The surface that the binder covers is a patch of strands and adjoining loops, where greasy side chains sit among positively charged ones and a glycine-containing loop leaves some of its backbone within reach. It belongs to a putative lipoprotein from Sporocytophaga, of which the sequence below may be a single domain. The binder is a minibinder of 92 residues. Every gain, loss or neutral effect described here is a computational estimate, and so is every structure; none is a measurement.

Target sequence: MACSKPEKKELSISDFETKIKSDMDYYSMVETFGKPSKDIGRGIHIYVYELKDSTKMLVGFTDKVLYAKQINRKEEIVKDLLVGN

Starting binder, the first template: SMSIEEVIKKIKEAAKKRDKKELIALVKELIDLLKEANEKKPDKDIKKLIKSGKGILAHLEDPNAENEEMPFVISIEEVVAWANLVEKKIKQ

Computed backbone of the complex, before any changes:
Amino acid sequence: MACSKPEKKELSISDFETKIKSDMDYYSMVETFGKPSKDIGRGIHIYVYELKDSTKMLVGFTDKVLYAKQINRKEEIVKDLLVGN
Amino acid sequence: SMSIEEVIKKIKEAAKKRDKKELIALVKELIDLLKEANEKKPDKDIKKLIKSGKGILAHLEDPNAENEEMPFVISIEEVVAWANLVEKKIKQ
Repeated sequence: MACSKPEKKELSISDFETKIKSDMDYYSMVETFGKPSKDIGRGIHIYVYELKDSTKMLVGFTDKVLYAKQINRKEEIVKDLLVGN
Repeated sequence: SMSIEEVIKKIKEAAKKRDKKELIALVKELIDLLKEANEKKPDKDIKKLIKSGKGILAHLEDPNAENEEMPFVISIEEVVAWANLVEKKIKQ
């Protein structure tokens, strides 16, 4: 494809705030944000992205994105991007 | 005696309190209710939810799992996400 593979780049919370959608499949997610660092889920997928500010983005996933939550260094959820309200 | 909806509500309340013991009990109860529902009316999506729930439960009961790269707050988020998937399925 024309956008074959983005360079691994420093991701910010803003990249996720502007681009993450609840209907993204795995291909779309990887095309947009790159491969996640790991999958820590045991029942569903929980993909981890490490962010520029040393926080992490956790993306809950089955066959599509379910949620996207930022955790801080104290492992607290500080932002929830797909909560609807 | 509790309905699926009541168990889901209690899961969310236990998640806010970070009450691991209660979460384990409630996850077990929801799995059992899903098994009962699937026995009455077999459903591929319910079977997947049971399988996912069992994976979550095994993780919650594993004394070493929280110390990896998966602190308890993240395990809670997985439980809540799973409970929300159950809720969506039951309401459809």

On the target, Ile46, Leu58, Leu66, Tyr67 and Ile71 supply most of the hydrophobic surface, Lys38 and Lys69 supply positive charge, and the loop from Ile40 to Ile44 includes Arg42 and Gly43. The starting binder meets this loop with helix 3, where the Ser52 side chain hydrogen-bonds to the backbone of Gly43, Ile56 packs against Gly43, and His59 lies against Arg42. In the binder's following loop, Glu69 forms a salt bridge with Lys38, Met70 covers Ile40 and Ile46, and Pro71 rests on Glu75. On helix 4, Ile74 fills the space over Ile46, Leu58 and Ile71, while Val73 touches Ile77. Glu77 pairs with Lys69, and the Glu78 side chain hydrogen-bonds to the backbone of Arg42, Gly43 and Ile44. Further along, Ala81 meets Tyr67 and Leu85 meets Leu66.

The first mutant carries p.His59Gly, on helix 3. The substitution is predicted to be highly favorable for binding, and the mutant becomes the template. The histidine ring had packed against the target's Arg42; glycine has almost no contact with it. Instead, the binder's Asp62 now forms a salt bridge with Arg42, although the binder's Lys88 also comes near the like-charged Lys64. Removing the bulky ring may give the acid better access to the arginine.

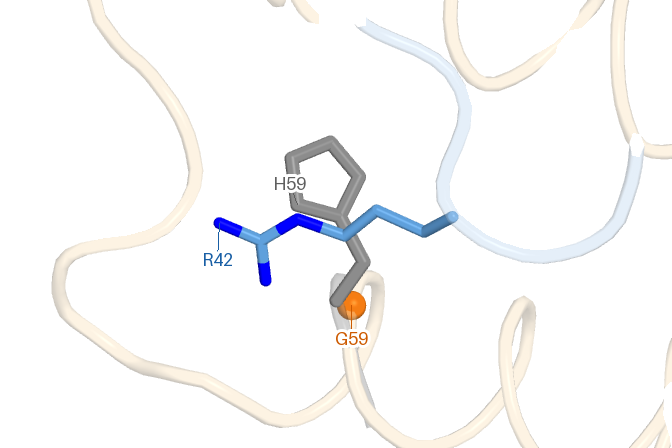
Close-up of p.His59Gly near the target's Arg42, with the old side chain in gray, the new one in orange and the target's residues in blue. Throughout, dashed lines are the polar contacts of just the one model drawn; the description keeps to bonds found in a majority of the models.

The next mutant carries p.Ala65Gly, in the loop after helix 3. In silico, its affinity declines relative to the template, which is kept. Neither alanine nor glycine makes a steady contact with the target at this position. The changes lie elsewhere: Asp62 loses its salt bridge with Arg42, and Met70 no longer packs on Ile46. Glycine is more flexible than alanine, so a looser loop is one possible reason.

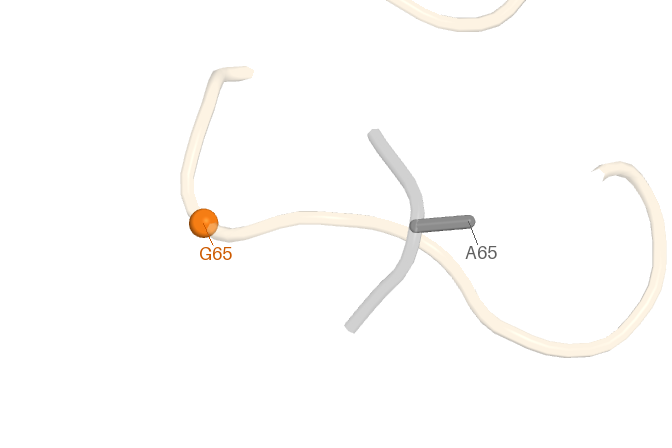
Close-up of p.Ala65Gly, with the old binder laid onto the new pose and no target residue close enough to be drawn.

At the same position, another mutant carries p.Ala65Trp. The substitution seems, by prediction, to hurt binding, and the template stays as it was. The small alanine had touched nothing on the target, whereas tryptophan packs on Arg42. In the same model Glu78 no longer packs on that arginine, and Lys88 moves away from Lys64. The large aromatic ring possibly takes up space that the acid had used.

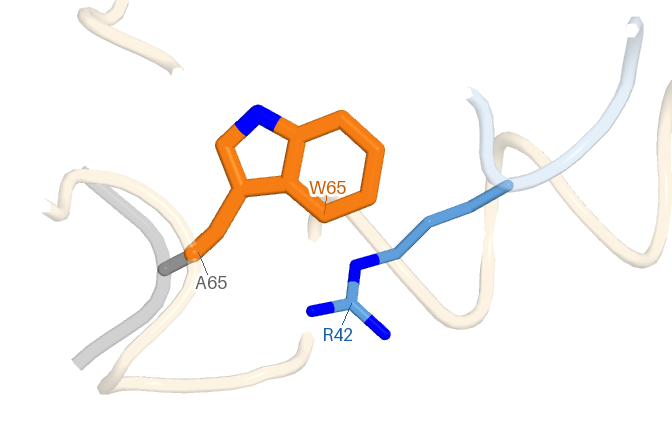
Close-up of p.Ala65Trp beside the target's Arg42.

Three loop substitutions come together in the following mutant: p.Ala65Gly, p.Glu66Asp and p.Glu69Asp. Their joint effect on binding, judged against the template, is a predicted improvement, and all three are carried forward. Gly65 now hydrogen-bonds through its own backbone to the target's Arg42. Asp66 only comes near that residue, where Glu66 had no steady contact. Asp69 forms a salt bridge with Lys38, which Glu69 had only approached in the template. As with p.Ala65Gly alone, the Asp62 salt bridge and the Met70 contact with Ile46 are lost, so those losses need not be decisive. Glycine alone was predicted to be worse on this same template, which suggests that one or both aspartates matter here, but their shares cannot be separated.

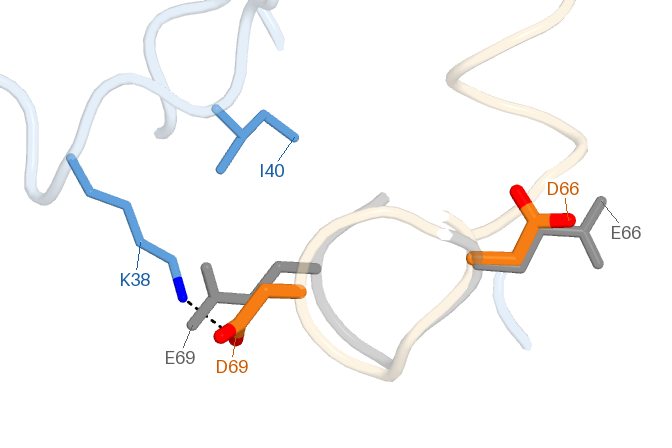
Close-up of p.Glu69Asp and p.Glu66Asp near the target's Lys38 and Ile40.

The next mutant combines p.Ile56Thr on helix 3 with p.Glu78Asn and p.Leu85Glu on helix 4. Together they are predicted to be highly unfavorable for binding, and none is kept. Ile56 had packed on Gly43, but Thr56 only skirts the loop. Asn78 still packs on Ile44 and Ile46, yet lacks the hydrogen bonds that Glu78 made to the backbone of Arg42, Gly43 and Ile44. Glu85 stays against Leu66, an acid on a greasy neighbor. Ser52 also loses its bond to Gly43, and Met70 its packing on Ile40 and Arg42, while Trp82 gains contact with Ile44. The weaker hold on the loop fits the result, but no single substitution can be blamed.

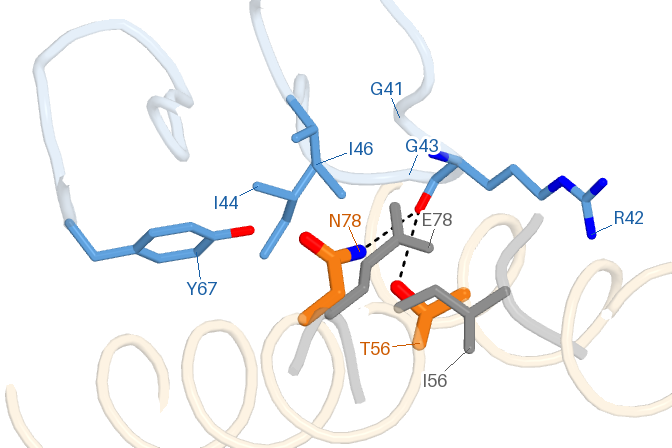
Close-up of p.Glu78Asn and p.Ile56Thr around the target's Arg42, Gly43, Ile44 and Ile46.

In the binder's loop, p.Met70Lys replaces a flexible greasy side chain with a charged one. In silico, the mutant's affinity declines relative to the template, which remains in place. Met70 had packed on the target's Ile40 and Arg42. Lys70 keeps Ile40 and adds a hydrogen bond to its backbone, but gives up Arg42. The backbone bonds from Gly59 and Gly65 to Arg42 vanish, as does the salt bridge between Asp69 and Lys38. Another positive charge probably suits this already positive area poorly.

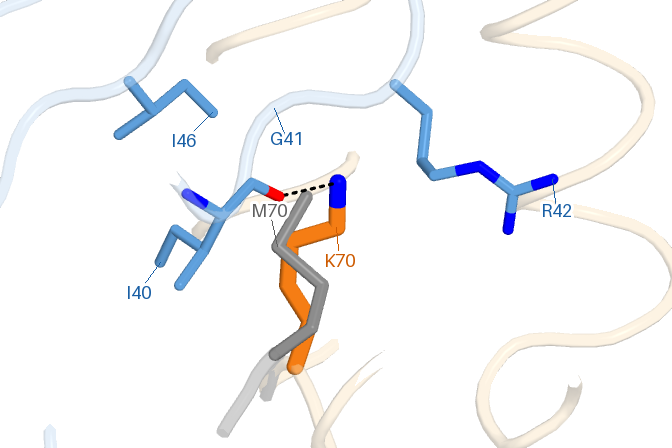
Close-up of p.Met70Lys near the target's Ile40, Gly41, Arg42 and Ile46.

Two positions earlier in the loop, the next mutant carries p.Glu68Pro. This substitution seems to hurt binding, according to the prediction, and is not retained. Glu68 is only marginally in touch with the target's Glu75, and Pro68 is no closer. The contacts therefore leave the decline unexplained.

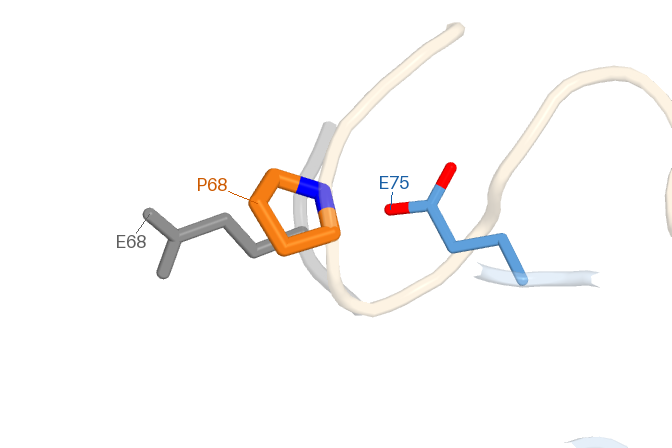
Close-up of p.Glu68Pro near the target's Glu75.

The same residue is changed again in p.Glu68Arg. Its effect on binding, judged against the template, is a large predicted reduction, and the template is unchanged. Unlike Glu68, Arg68 reaches well into the target, with hydrogen bonds to the backbone of Asp39 and Gly41 and packing on Arg42. Meanwhile Gly59 loses its backbone bond to Arg42, and Met70 its packing there. Two like charges side by side, Arg68 and the target's Arg42, probably outweigh the added bonds.

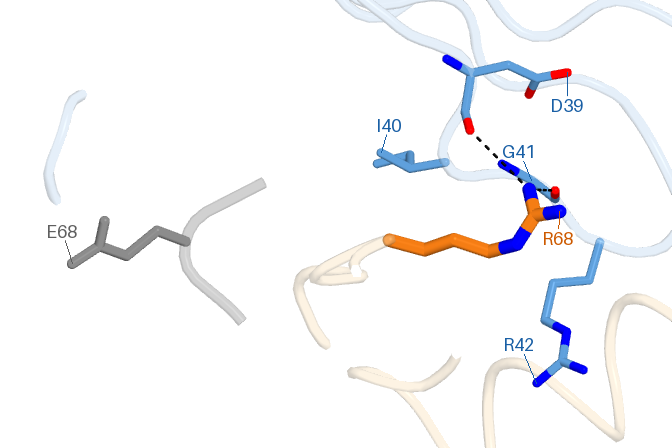
Close-up of p.Glu68Arg near the target's Asp39, Ile40, Gly41 and Arg42, with the old binder laid onto the new pose.

On helix 3, p.Ile56Lys puts a long charged side chain where isoleucine packs on Gly43. The substitution is predicted to be strongly unfavorable for binding, and isoleucine stays. The modelled complex is too uncertain for contacts of Lys56 to be read. A charge in place of a greasy contact, close to Arg42, is a plausible cause.

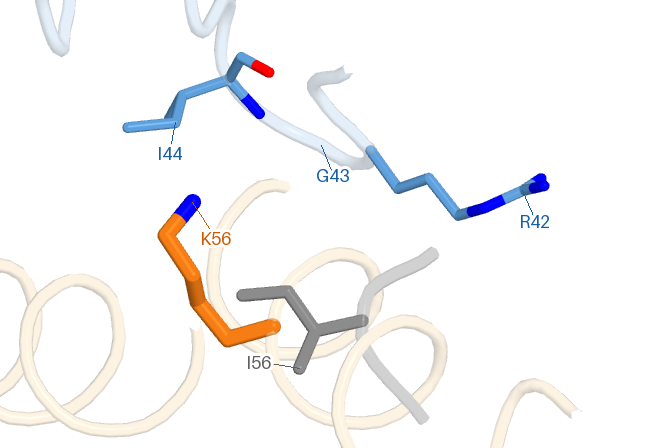
Close-up of p.Ile56Lys near the target's Arg42, Gly43 and Ile44.

A triple mutant then joins p.Ile56Leu and p.Leu60Met on helix 3 with p.Leu85Met on helix 4. In silico, its affinity declines sharply relative to the template, which is retained. In the template, Ile56 packs on Gly43, Leu60 lies at the edge of Arg42, and Leu85 covers Leu66. All three replacements are still hydrophobic, but the model gives them no dependable placement, so neither the cause nor the residue responsible can be identified.

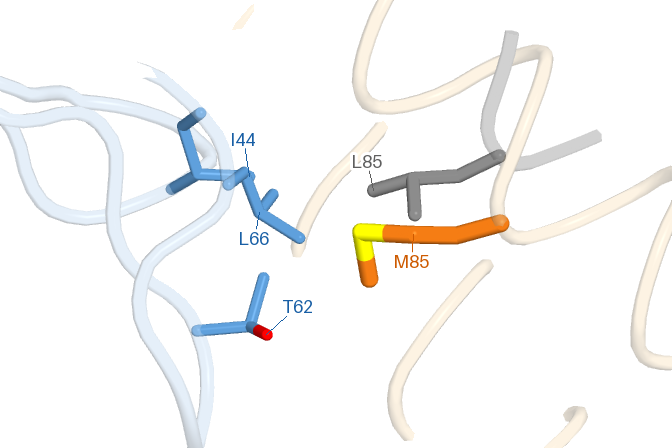
Close-up of p.Leu85Met near the target's Ile44, Thr62 and Leu66.

A small polar residue is introduced at the same helix 3 position by p.Ile56Ser. The substitution seems, in the prediction, to hurt binding badly, and the template does not change. Ser56 grazes Arg42 and Gly43 where isoleucine had packed on the glycine. Glu78 now packs on Gly43, but the Ser52 bond to that residue disappears, along with the backbone bonds from Gly59 and Gly65 to Arg42. Serine is probably too small and too polar to replace the greasy contact.

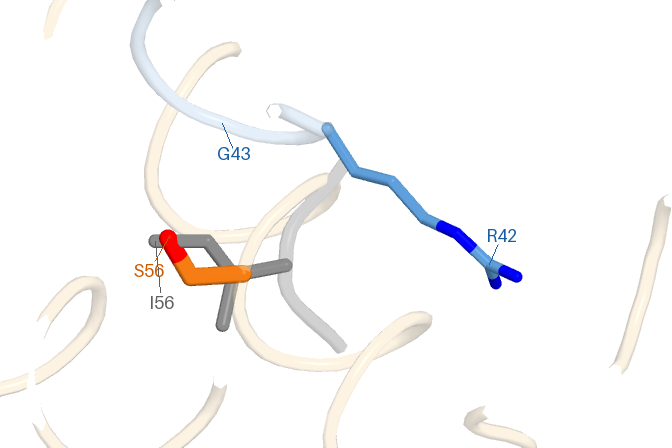
Close-up of p.Ile56Ser near the target's Arg42 and Gly43.

At the start of helix 4, p.Ser75Gln exchanges one polar side chain for a longer one. The effect on binding, judged against the template, is a predicted improvement, and the mutant becomes the template. Both serine and glutamine sit at the margin of Arg42. Elsewhere, Met70 regains its packing on Ile46, while Gly59 loses its backbone bond to Arg42. The restored greasy contact may help, but Gln75 itself shows no new contact that would explain the gain.

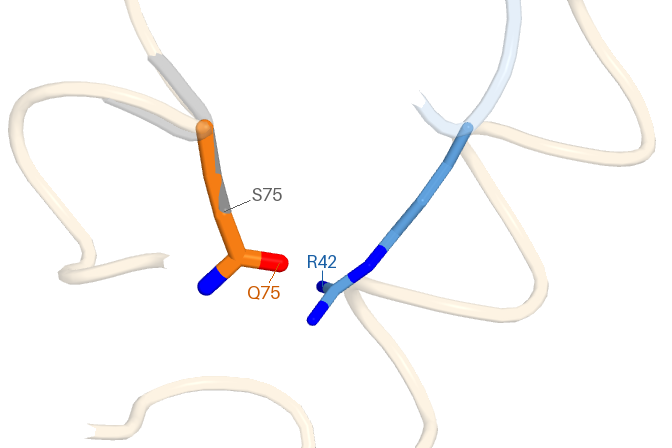
Close-up of p.Ser75Gln near the target's Arg42.

The next mutant brings together p.Gly59Leu on helix 3, p.Pro71Thr in the loop and p.Ile74Gln on helix 4. The combination is predicted to be highly unfavorable for binding, and all three are dropped. In the template, Gly59 lies close to Arg42, Pro71 packs on Glu75, and Ile74 covers Leu58 and Ile71. The new arrangement cannot be modelled reliably. Polar glutamine among greasy residues is a likely problem, though the other two changes may contribute.

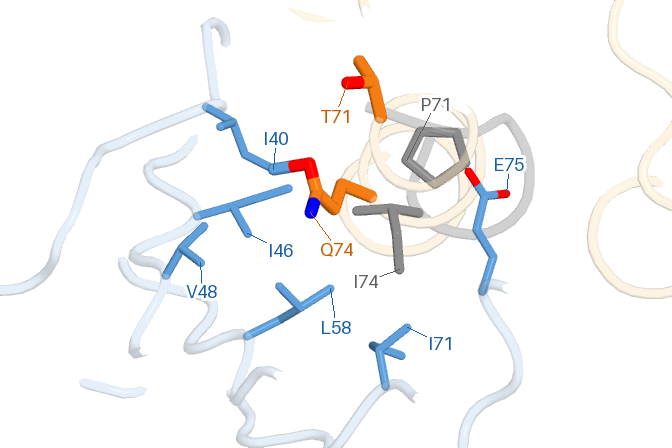
Close-up of p.Ile74Gln and p.Pro71Thr around the target's Ile40, Leu58, Ile71 and Glu75.

Helix 3 is altered once more by p.Ile56Glu. In silico, the mutant's affinity declines greatly relative to the template, which is kept. Glu56 still packs on Gly43, and its side chain hydrogen-bonds to the backbone of Gly43 and Ile44. The Ser52 bond to Gly43, however, is lost. Burying an acid where a greasy side chain had been may cost more than the new bonds return.

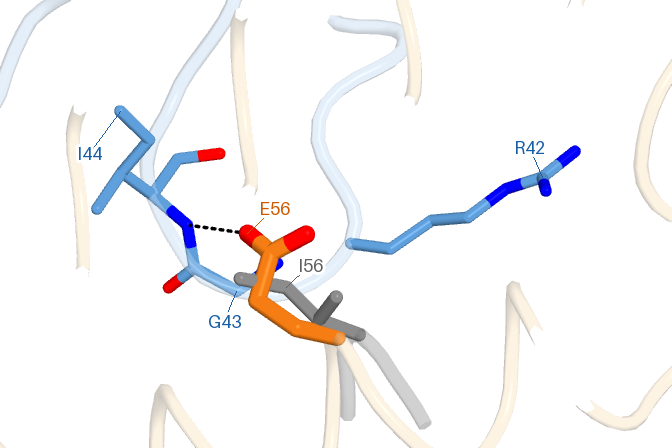
Close-up of p.Ile56Glu near the target's Arg42, Gly43 and Ile44.

Another triple mutant carries p.Pro71Arg in the loop, with p.Glu77His and p.Lys88Tyr on helix 4. Together they seem to hurt binding severely, by prediction, and the template stands. Pro71 had packed on Glu75, and Glu77 had paired with Lys69 while touching Ile77; Lys88 had no steady contact. No trustworthy contacts emerge for the replacements. Losing the acid opposite Lys69 is a reasonable suspect, but the three effects cannot be told apart.

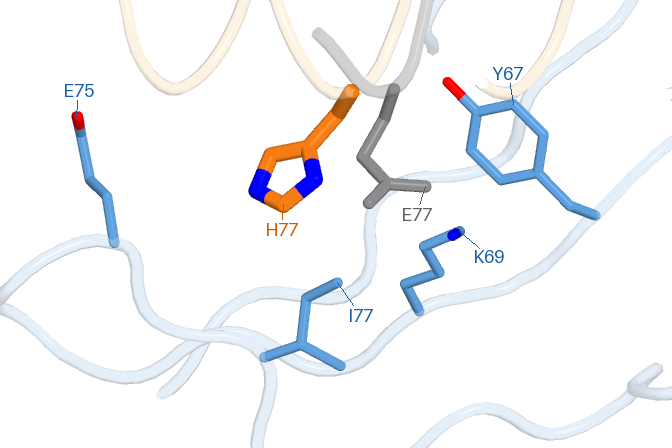
Close-up of p.Glu77His near the target's Tyr67, Lys69, Glu75 and Ile77.

Farther along helix 4, p.Ala81Met enlarges a small side chain that rests on Tyr67. The effect on binding, judged against the template, is a predicted reduction, and alanine is kept. Met81 touches more of the target: Ile44, Gly60, Leu66 and Tyr67. Trp82 and Leu85 also gain contact with Ile44, and Leu85 with Thr62. In exchange, Met70 leaves Ile46 and Glu78 stops packing on Ile44. The longer side chain perhaps crowds a close fit.

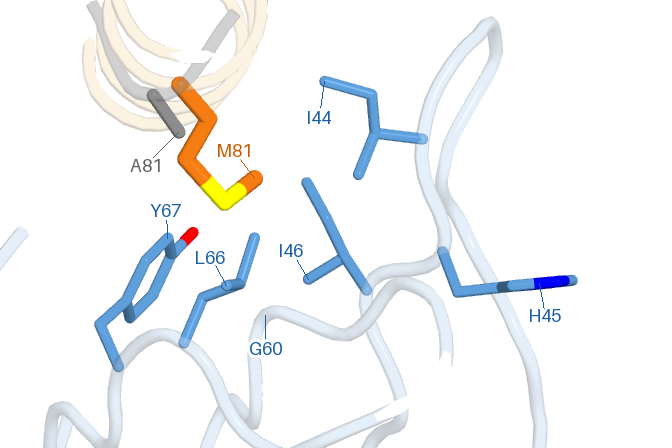
Close-up of p.Ala81Met around the target's Ile44, Gly60, Leu66 and Tyr67.

The loop glycine is replaced by an acid in p.Gly65Glu. This substitution is predicted to be very unfavorable for binding, and the glycine remains. Gly65 had made a backbone hydrogen bond to the target's Arg42; Glu65 makes no steady contact, despite a charge that could in principle attract the arginine. The larger side chain may prevent the close approach that glycine allows.

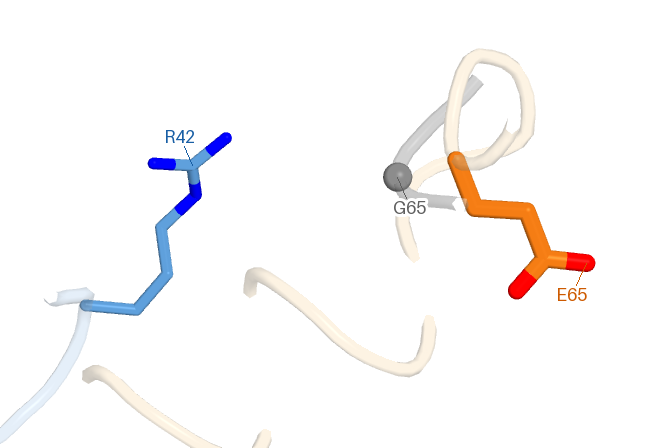
Close-up of p.Gly65Glu near the target's Arg42.

The following mutant unites p.Asn67Arg and p.Met70Ile in the loop with p.Lys88Met on helix 4. In silico, its affinity declines markedly relative to the template, which is unchanged. Arg67 brings a like charge close to the target's Arg42, which Asn67 had only neared. Ile70 keeps Ile40 and Arg42 but not Ile46, and residue 88 has no steady contact before or after. Gly65 also loses its backbone bond. Repulsion between the arginines is a likely contributor, but the substitutions are not tested separately.

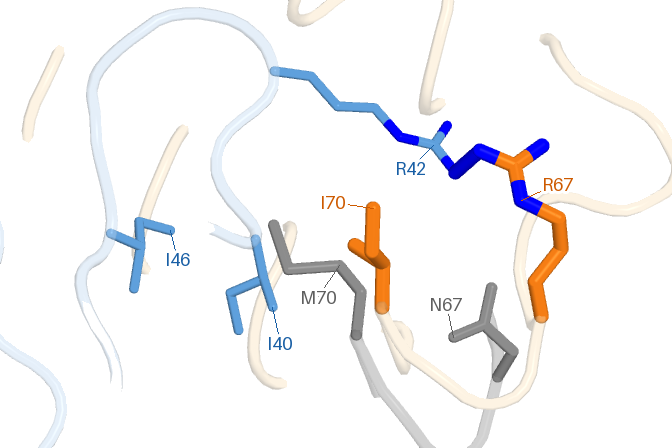
Close-up of p.Met70Ile and p.Asn67Arg near the target's Ile40, Arg42 and Ile46.

In the loop, p.Pro71Ile swaps a rigid residue for a greasy, branched one. The substitution seems to hurt binding, again by prediction, and proline is kept. Pro71 packs on the target's Glu75; the new isoleucine keeps that contact and adds the target's own Ile71, while the binder's Ile74 gains Ile40. More contact thus accompanies a worse prediction, and the contacts do not show why.

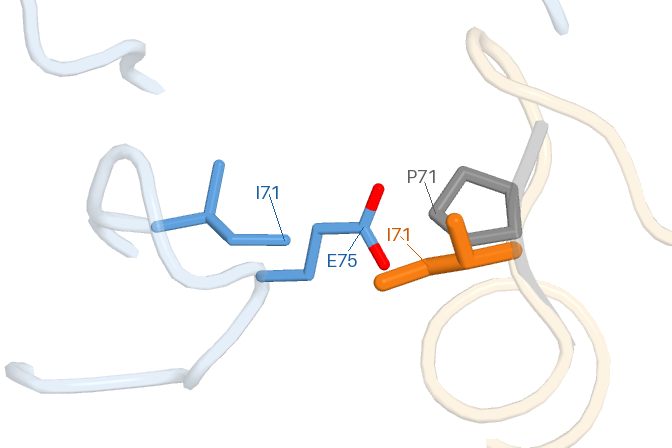
Close-up of p.Pro71Ile near the target's Ile71 and Glu75.

The best design overall is therefore the template that arose with p.Ser75Gln. It also carries p.His59Gly, p.Ala65Gly, p.Glu66Asp and p.Glu69Asp, and its predicted affinity is far better than that of the starting binder.

Final binder sequence: SMSIEEVIKKIKEAAKKRDKKELIALVKELIDLLKEANEKKPDKDIKKLIKSGKGILAGLEDPNGDNEDMPFVIQIEEVVAWANLVEKKIKQ

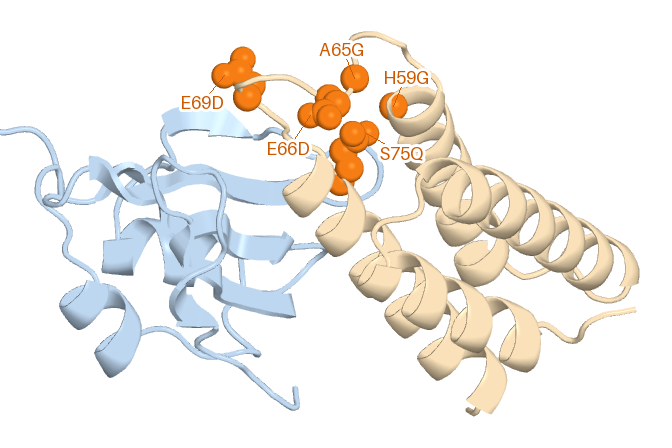
The whole final complex, with the target in pale blue, the binder in pale orange and the side chains that differ from the start as orange spheres.

What this target wants, as far as the predictions show, is a greasy core framed by acids. On helix 3, they favor isoleucine at 56 against Gly43: lysine, serine and glutamate each fare far worse alone, while threonine and leucine were tried only in company. Glycine is favored over histidine at 59. At 65, glycine pays off only alongside the two aspartates, and glutamate there is strongly disfavored. Asp69 suits Lys38, and Glu77 and Glu78 appear to serve Lys69 and the backbone of the Arg42 loop, though both were altered only in combinations. Met70 is preferred to lysine, Pro71 to isoleucine, and Ala81 to methionine. Ile74 and Leu85 cover hydrophobic surface, but their own worth is not isolated. The predictions advise against adding positive charge near Arg42, as Arg68 shows most directly, and against judging a substitution by its number of contacts, since several mutants gain contacts and are still predicted to bind less well.